# Designing a minibinder against the Rorf95 protein

The target was the Rorf95 protein.

Target sequence: MKMTTKIKQRYFEFGPRTGADYYALIGAKDKQEAIDTYYRDVSEEPDIDCKELSSVTAWGKCQNSDDVEGDLDIEERLAVFEDSGVILWPMELIQ

Starting binder sequence: SEEEREFREFKRFVEEVIAQLPPEVQAGAREAIEVVVREAREFMRGLPAEERREVLEDARGLVLFLAYKSLRELAEYIARGGDPAALQ

The predicted pose of the binder on its target:
Amino acid sequence: MKMTTKIKQRYFEFGPRTGADYYALIGAKDKQEAIDTYYRDVSEEPDIDCKELSSVTAWGKCQNSDDVEGDLDIEERLAVFEDSGVILWPMELIQ
Amino acid sequence: SEEEREFREFKRFVEEVIAQLPPEVQAGAREAIEVVVREAREFMRGLPAEERREVLEDARGLVLFLAYKSLRELAEYIARGGDPAALQ
Repeated sequence: MKMTTKIKQRYFEFGPRTGADYYALIGAKDKQEAIDTYYRDVSEEPDIDCKELSSVTAWGKCQNSDDVEGDLDIEERLAVFEDSGVILWPMELIQ
Repeated sequence: SEEEREFREFKRFVEEVIAQLPPEVQAGAREAIEVVVREAREFMRGLPAEERREVLEDARGLVLFLAYKSLRELAEYIARGGDPAALQ
């Protein structure tokens, strides 16, 4: 049986510098899925783009954010970071 | 260079972490951790010292996270009746 120890997705940052009205960090398999996720879950904005981040940079942003949920333990942070979807929401840009 | 020394110290840390893992998971953990090592080297290149420090601190955290994940996966495998020897 093969162990599954690896990071299974890519990370995409949205914000004014990429033409998005709101900040978001999104985990997805590719750029198009990240854009679809932003449209669906953050804001229905046309013609937005994003910047792909390395896993190291994405992890650093997650650990350095002012987490409004505040009480996530290590297991919960693991689940959030590895699951597809919005990882950091607009209000978490305020540091 | 200072940047090269900083990266060598980081790589030494990585090898120490991997060496402390059970042999059954070292190869799989190394595969995952080597991605982090390559990303860290590329991201720190040419940055000012403080920014290099931040990249390497984040990279160390992610290395420890992957090592922890490897141990959790092994523990779950054994808990479900798996044979560690079969993992080689």

All structures, and the effect of every sequence change, were inferred by computational prediction rather than measured.

## 1. Phe43Arg + Ala49Pro + Asp58Arg

With Phe43Arg + Ala49Pro + Asp58Arg on the binder, predicted affinity decreased relative to the starting design. The variant put an arginine in helix 2, and a proline and another arginine in helix 3. Neither design could be placed reliably on the target, so no contacts explained the decline. The starting sequence remained the working design.

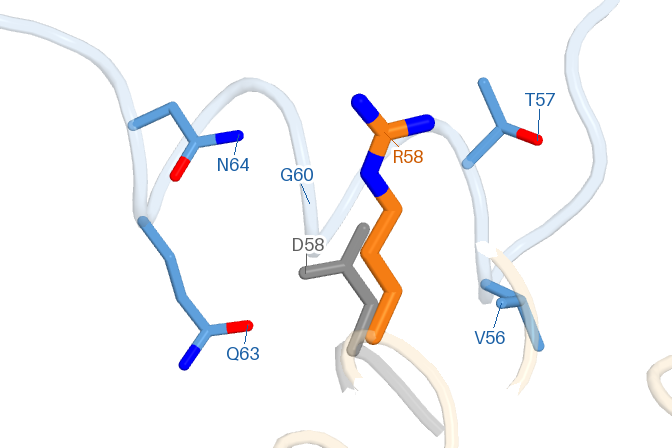
Binder substitution Asp58Arg near target Val56, Thr57, Gly60, Gln63 and Asn64, with the old side chain in gray, the new one in orange and target residues in blue. Only one of the repeated predictions is pictured each time, with dashes for its possible hydrogen bonds; the text goes by what most predictions agree on, which may be fewer bonds.

## 2. Ala32His + Ala40Ile + Arg80Ile

For Ala32His + Ala40Ile + Arg80Ile, the model expected binding to fall. Two alanines in the binder's helix 2 gave way to larger residues, and helix 3 lost a positive charge. The binder's position was still uncertain, leaving the cause unknown, and the substitutions were dropped.

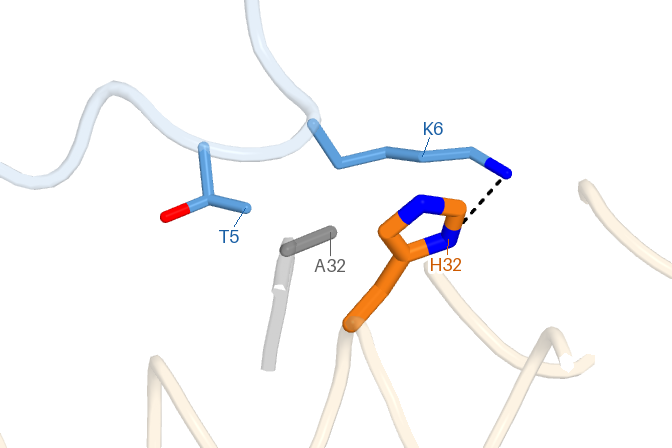
Binder substitution Ala32His, shown with target Thr5 and Lys6.

## 3. Val36Phe + Glu73Ile + Leu87Tyr

The prediction was that Val36Phe + Glu73Ile + Leu87Tyr weakened binding. Aromatic rings entered the binder's helix 2 and its terminal loop, while a helix 3 acid became hydrophobic. No well-defined complex emerged, and the working design stayed as it was.

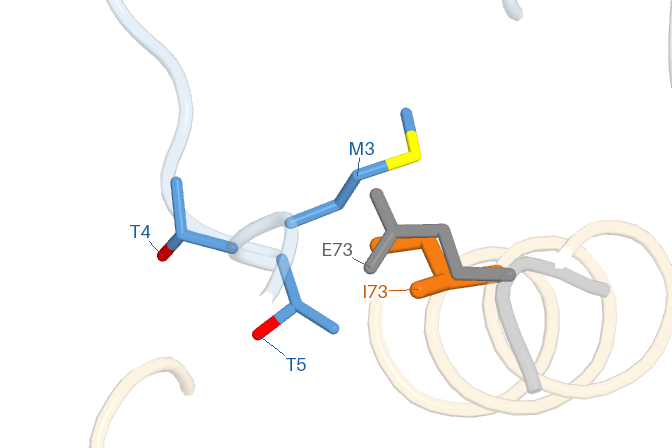
Binder substitution Glu73Ile, shown with target Met3, Thr4 and Thr5.

## 4. Glu39Ser

Our calculations indicated that Glu39Ser disfavored complex formation with the target. A long acidic side chain in the binder's helix 2 became a short, neutral one. Reach or charge may have mattered, but neither design offered a dependable interface in which to check. Glu39 was retained.

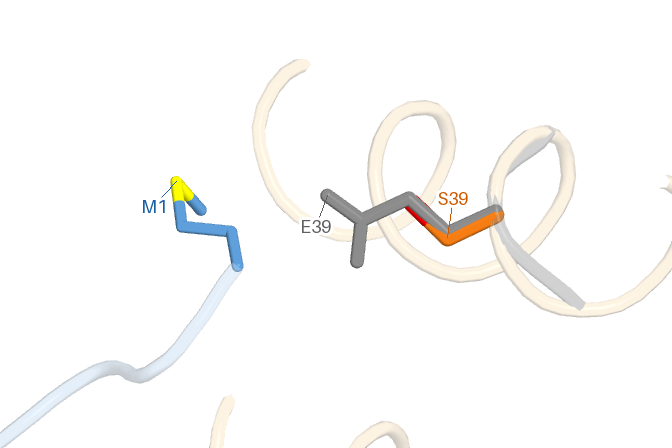
Binder substitution Glu39Ser, shown with target Met1 and with the old binder superimposed on the new pose.

## 5. Phe65Leu

With Phe65Leu on the binder, predicted affinity increased greatly relative to the working design. For the first time the binder took up a well-defined position, with Leu65 in helix 3 nestled against target Trp59, Ile74 and Leu78. Both side chains are hydrophobic, so the difference probably lay in shape: the smaller, branched leucine may have fitted a patch that could not accommodate a rigid ring. This variant became the working design.

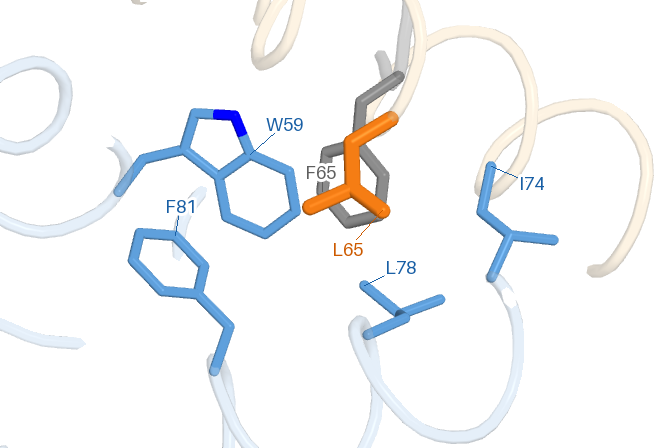
Binder substitution Phe65Leu, shown with target Trp59, Ile74, Leu78 and Phe81.

## 6. Asp58Asn + Ser70Ala

For Asp58Asn + Ser70Ala, both in the binder's helix 3, binding was expected to fall. Asn58 kept the aspartate's contact with target Gly60 and added a backbone hydrogen bond to target Trp59. Ala70, like the serine before it, only grazed target Thr5. Elsewhere, binder Glu39 stopped resting against target Ser55, a loss that may have outweighed the new bond. The variant was set aside.

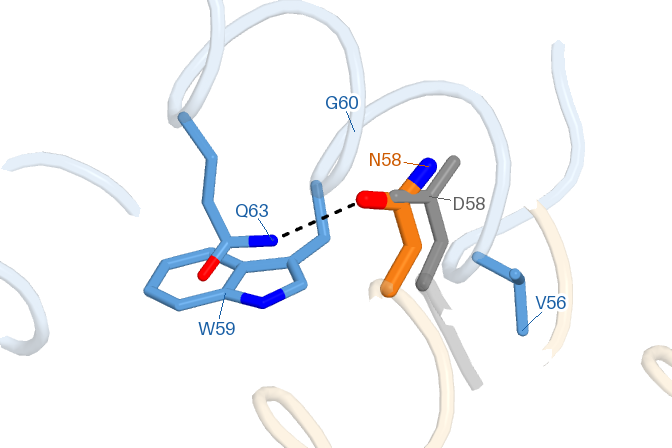
Binder substitution Asp58Asn, shown with target Val56, Trp59, Gly60 and Gln63.

## 7. Ala32Trp + Arg72Glu

The model suggested that Ala32Trp + Arg72Glu weakened binding severely. In the working design, binder Ala32 sat against target Thr5, and binder Arg72 formed a salt bridge with target Glu75. The variant could no longer be placed with confidence. Tryptophan may have crowded the target's N-terminal segment, or the new glutamate may have repelled Glu75, but the two effects could not be separated. Neither substitution was kept.

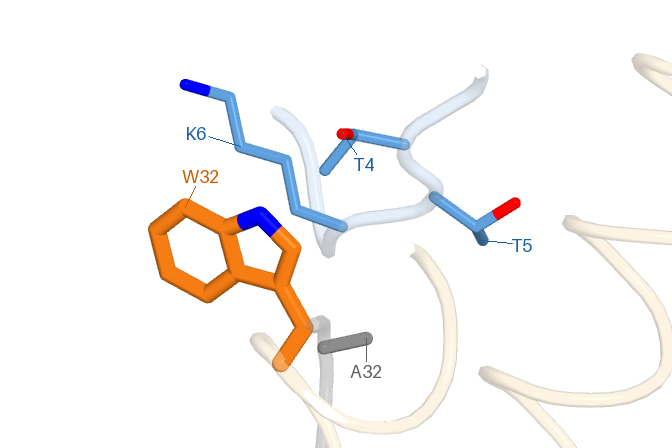
Binder substitution Ala32Trp, shown with target Thr4, Thr5 and Lys6.

## 8. Asp58Asn

Our calculations indicated that Asp58Asn alone strongly disfavored complex formation. Binder Asp58 had rested against target Gly60, and with a neutral amide of similar size in its place the binding arrangement became uncertain. That contact did not explain so large a loss. Variant 6 differed only by also carrying Ser70Ala and suffered less, which suggested that Ala70 partly compensated. The working design was unchanged.

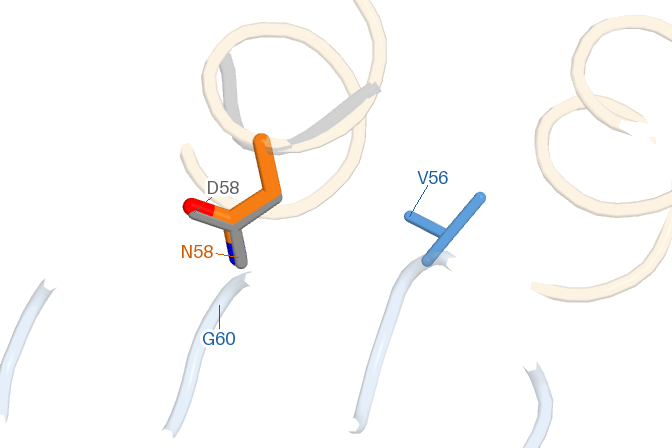
Binder substitution Asp58Asn, shown with target Val56 and Gly60.

## 9. Lys69Glu + Tyr77Val

With Lys69Glu + Tyr77Val on the binder, computed affinity decreased sharply relative to the working design. Lys69 had lain against target Thr5, Leu78 and Glu82, forming a salt bridge with Glu82 and a hydrogen bond to the backbone of target Lys6. Binder Tyr77 had leaned on target Met1 and Met3.

Glutamate would face a like charge and could not donate that hydrogen bond, while valine would offer the methionines less surface. Either could explain why the variant lacked a settled position, and it was discarded.

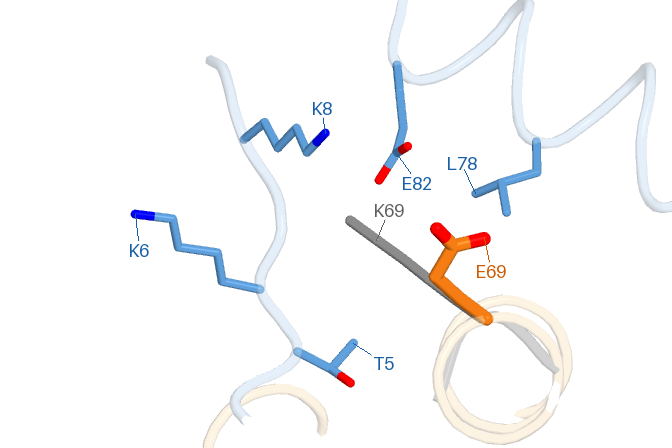
Binder substitution Lys69Glu, with the variant superimposed on the earlier design's pose beside target Thr5, Lys6, Lys8, Leu78 and Glu82.

## 10. Leu65Pro + Leu74Glu

For Leu65Pro + Leu74Glu, the model expected binding to fall steeply. Binder Leu65 had occupied the patch formed by target Trp59, Ile74 and Leu78, and binder Leu74 had touched target Met3. No reliable complex remained after the change. Proline probably distorted helix 3 at a central contact, and glutamate would have put a charge beside a nonpolar side chain. Both leucines stayed.

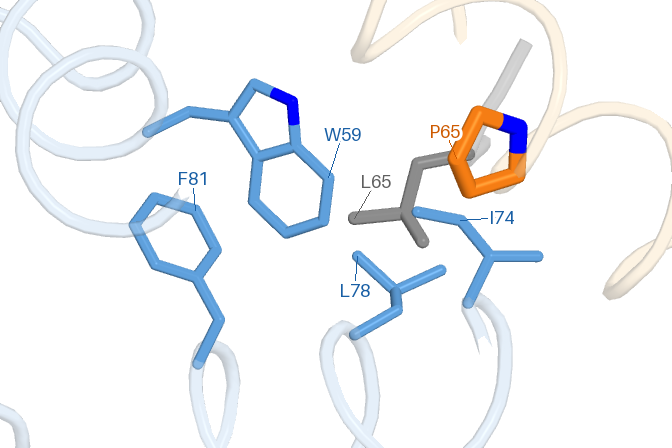
Binder substitution Leu65Pro, shown with target Trp59, Ile74, Leu78 and Phe81.

## 11. Lys69Arg + Tyr77Trp

The prediction was that Lys69Arg + Tyr77Trp greatly weakened binding. Although the binder kept a positive charge at position 69 and an aromatic ring at 77, its placement became unreliable. Arginine's broad tip may not have fitted where lysine linked target Glu82 to the Lys6 backbone, or tryptophan may have been too large beside target Met1 and Met3. The pair was not carried forward.

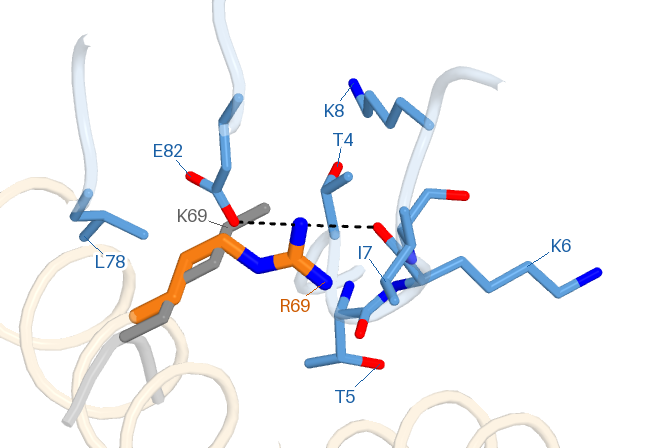
Binder substitution Lys69Arg, shown with target Thr4 through Lys8, Leu78 and Glu82.

## 12. Glu31Leu + Leu65Trp

Our calculations indicated that Glu31Leu + Leu65Trp heavily disfavored complex formation. Leucine could not maintain the salt bridge from binder Glu31 to target Lys2, and tryptophan brought a large ring system to the position facing target Trp59, Ile74 and Leu78. The interface was no longer well defined. Crowding at position 65 would agree with the earlier result for phenylalanine, though this variant did not isolate it. Both substitutions were dropped.

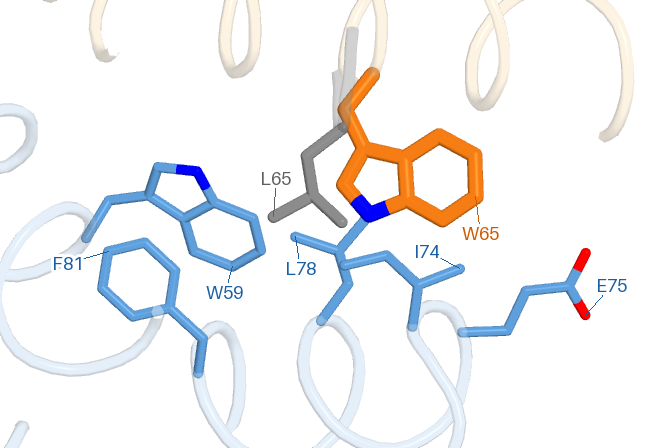
Binder substitution Leu65Trp, shown with target Trp59, Ile74, Glu75, Leu78 and Phe81.

## 13. Leu62Phe + Leu65Phe

With Leu62Phe + Leu65Phe on the binder, modelled affinity dropped far below that of the working design. Leu62 had fitted against target Ser55, Val56, Trp59 and Phe81, one helical turn from binder Leu65. With rings at both positions, the binder had no clear place on the target. Undoing Phe65Leu could have been enough to cause this, so the effect of Phe62 remained unknown. The leucines were retained.

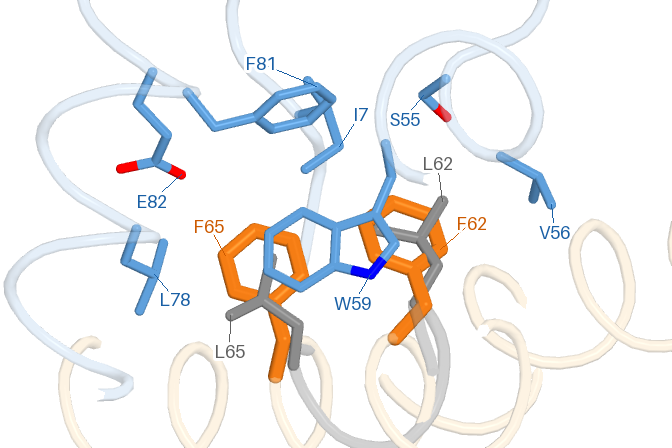
Binder substitutions Leu62Phe + Leu65Phe, shown with target Ile7, Ser55, Val56, Trp59, Leu78, Phe81 and Glu82.

## 14. Asp58His + Tyr77Val

For Asp58His + Tyr77Val, a large fall in binding was expected. Histidine added bulk where binder Asp58 had approached target Gly60, and valine removed the ring that had met target Met1 and Met3. Either change might have cost the binder its defined position. Tyr77Val had also appeared in variant 9, but was not tested alone there either. The working design stood.

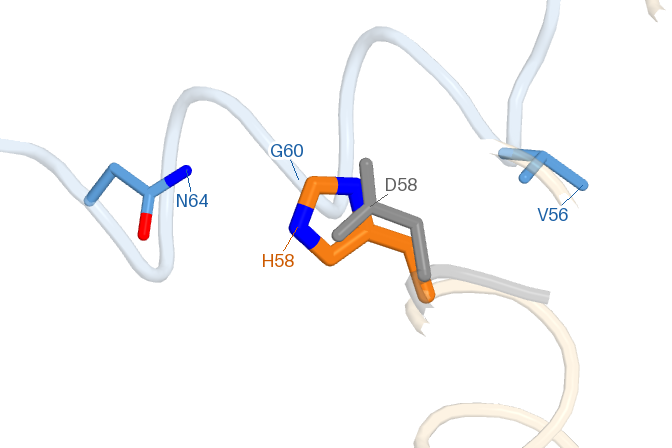
Binder substitution Asp58His, shown with target Val56, Gly60 and Asn64.

## 15. Arg72Gln + Glu73Gln

The model suggested that Arg72Gln + Glu73Gln made binding much weaker. Binder Arg72 had paired with target Glu75, and binder Glu73 had hydrogen-bonded to target Thr5. Glutamine can form hydrogen bonds but carries no charge, so it may have been a poor replacement at one or both sites. The variant gave no trustworthy complex and was not kept.

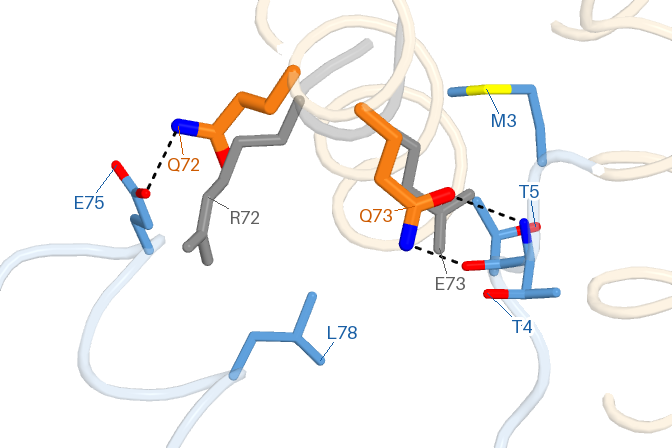
Binder substitutions Arg72Gln + Glu73Gln, shown with target Met3, Thr4, Thr5, Glu75 and Leu78.

## 16. Glu39Asp + Asp58Glu + Leu87Lys

Our calculations indicated that Glu39Asp + Asp58Glu + Leu87Lys strongly disfavored complex formation. Binder Glu39 had lain against target Ser54 and Ser55, hydrogen-bonding to the Ser55 side chain and to the backbone of Ser55 and Val56. These two residues begin a target helix, where exposed backbone NH groups suit a carboxylate, and the shorter aspartate may not have reached them.

The other substitutions lengthened the side chain next to target Gly60 and put a charge where binder Leu87 had met target Met1 and Met3. Any of the three might have unsettled the complex, and none was adopted.

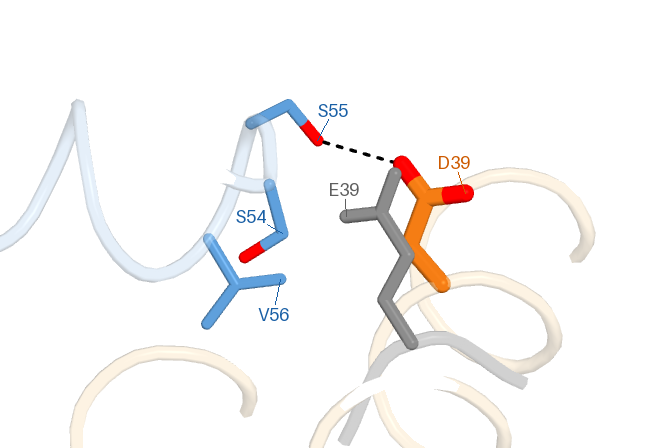
Binder substitution Glu39Asp, shown with target Ser54, Ser55 and Val56.

## 17. Phe43Asp + Asp58Asn + Ser70Ala

With Phe43Asp + Asp58Asn + Ser70Ala on the binder, predicted affinity increased greatly relative to the working design. Phe43 in helix 2 had only brushed target Thr57, whereas Asp43 hydrogen-bonded to both target Ser54 and Thr57. Binder Asn58 stayed against target Gly60, and binder Ala70 made fuller contact with target Thr5 than serine had.

Variant 6 had carried the same changes apart from Phe43Asp and had lost ground, so Asp43 made the difference in this background. A small hydrogen-bond acceptor probably suited the two target hydroxyls better than a nonpolar ring did. All three substitutions entered the working design.

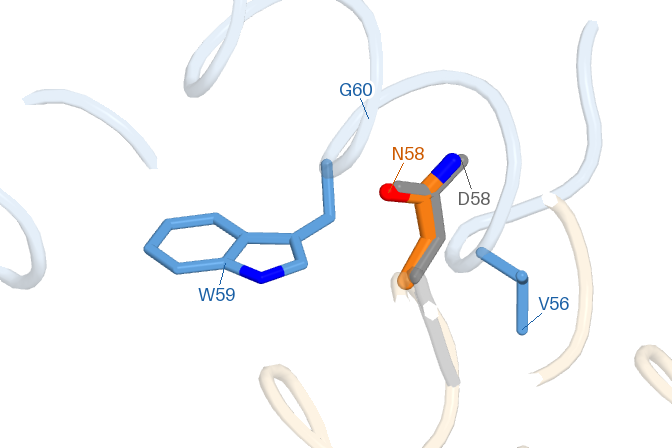
Binder substitution Asp58Asn, shown with target Val56, Trp59 and Gly60.

## 18. Arg72Tyr

For Arg72Tyr, the model expected binding to hold roughly steady. The salt bridge with target Glu75 gave way to a glancing contact, and binder Tyr68 lost its hydrogen bond to the same glutamate. Meanwhile, binder Val35 gained contact with target Ile7. Either that packing offset the losses, or the bonds to Glu75 had contributed little in this design. With no clear gain, the working design kept Arg72.

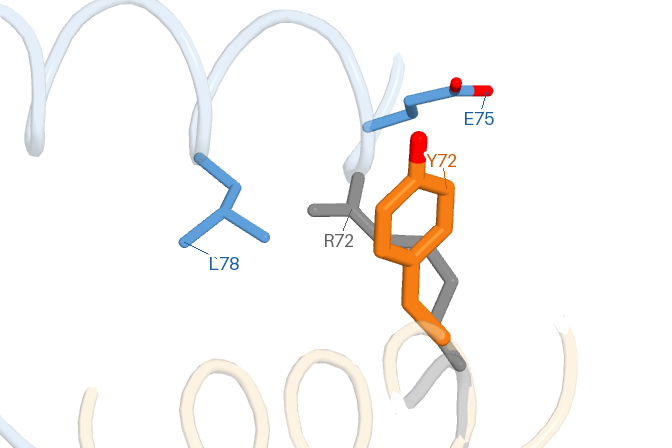
Binder substitution Arg72Tyr, shown with target Glu75 and Leu78.

## 19. Glu24Ala + Glu31Tyr

The prediction was that Glu24Ala + Glu31Tyr strengthened binding. Binder position 24, in a loop, made no lasting contact with the target before or after. Glu31 in helix 2 no longer had a steady partner in the working design, whereas Tyr31 lay against target Thr4 and Lys6. Nearby, binder Gly28 and Ala32 gained backbone-to-backbone hydrogen bonds with target Thr5, and Ala32 also met target Lys6.

The ring may have helped hold the target's N-terminal segment along helix 2, although a contribution from Glu24Ala could not be excluded. Both substitutions were kept.

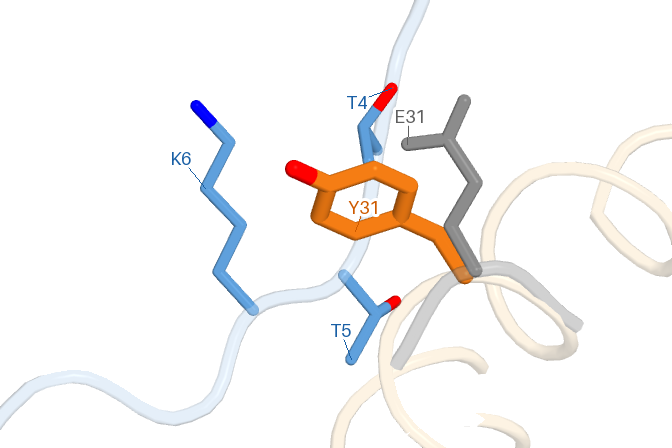
Binder substitution Glu31Tyr, shown with target Thr4, Thr5 and Lys6.

## The final design

The best design overall was variant 19, which carried Glu24Ala + Glu31Tyr + Phe43Asp + Asp58Asn + Phe65Leu + Ser70Ala. Its interface was modelled with confidence, and it was predicted to bind far better than the starting design.

Final binder sequence: SEEEREFREFKRFVEEVIAQLPPAVQAGARYAIEVVVREAREDMRGLPAEERREVLENARGLVLLLAYKALRELAEYIARGGDPAALQ

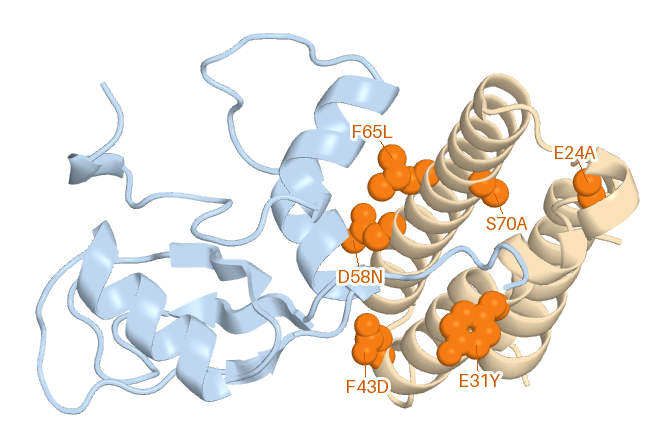
The whole final complex, with the target in pale blue, the binder in pale orange and the side chains that differ from the start as orange spheres.

## What the target wanted from a binder

The predictions favored medium-sized aliphatic side chains at the center of the interface. Binder Leu62 and Leu65 together covered target Val56, Trp59, Ile74, Leu78 and Phe81, with binder Tyr68 alongside. Leucine at 65 had the clearest support from a single substitution. At the start of the neighboring target helix, the predictions favored acidic hydrogen-bond acceptors: binder Glu39 for target Ser55 and Val56, and binder Asp43 for target Ser54 and Thr57.

Along the target's N-terminal segment, the favored binder combined small residues at 28 and 32, a tyrosine at 31, a hydrogen-bonding Glu73, and nonpolar surface from Val35, Leu66, Tyr77 and Leu87. Its Lys69 tied that segment to target Glu82. These roles rested on modelled contacts and combined substitutions, so they were less certain.

The predictions argued against aromatic residues or proline at binder position 65 and against shortening Glu39. Replacing Asp58 was favorable only in the company of Asp43 and Ala70. Variants that enlarged Ala32, replaced Lys69, Glu73 or Tyr77, or put a charge at 74 or 87 also fared worse, though always with other changes present. Position 72 accepted tyrosine with little predicted effect, so its salt bridge appeared dispensable in that design.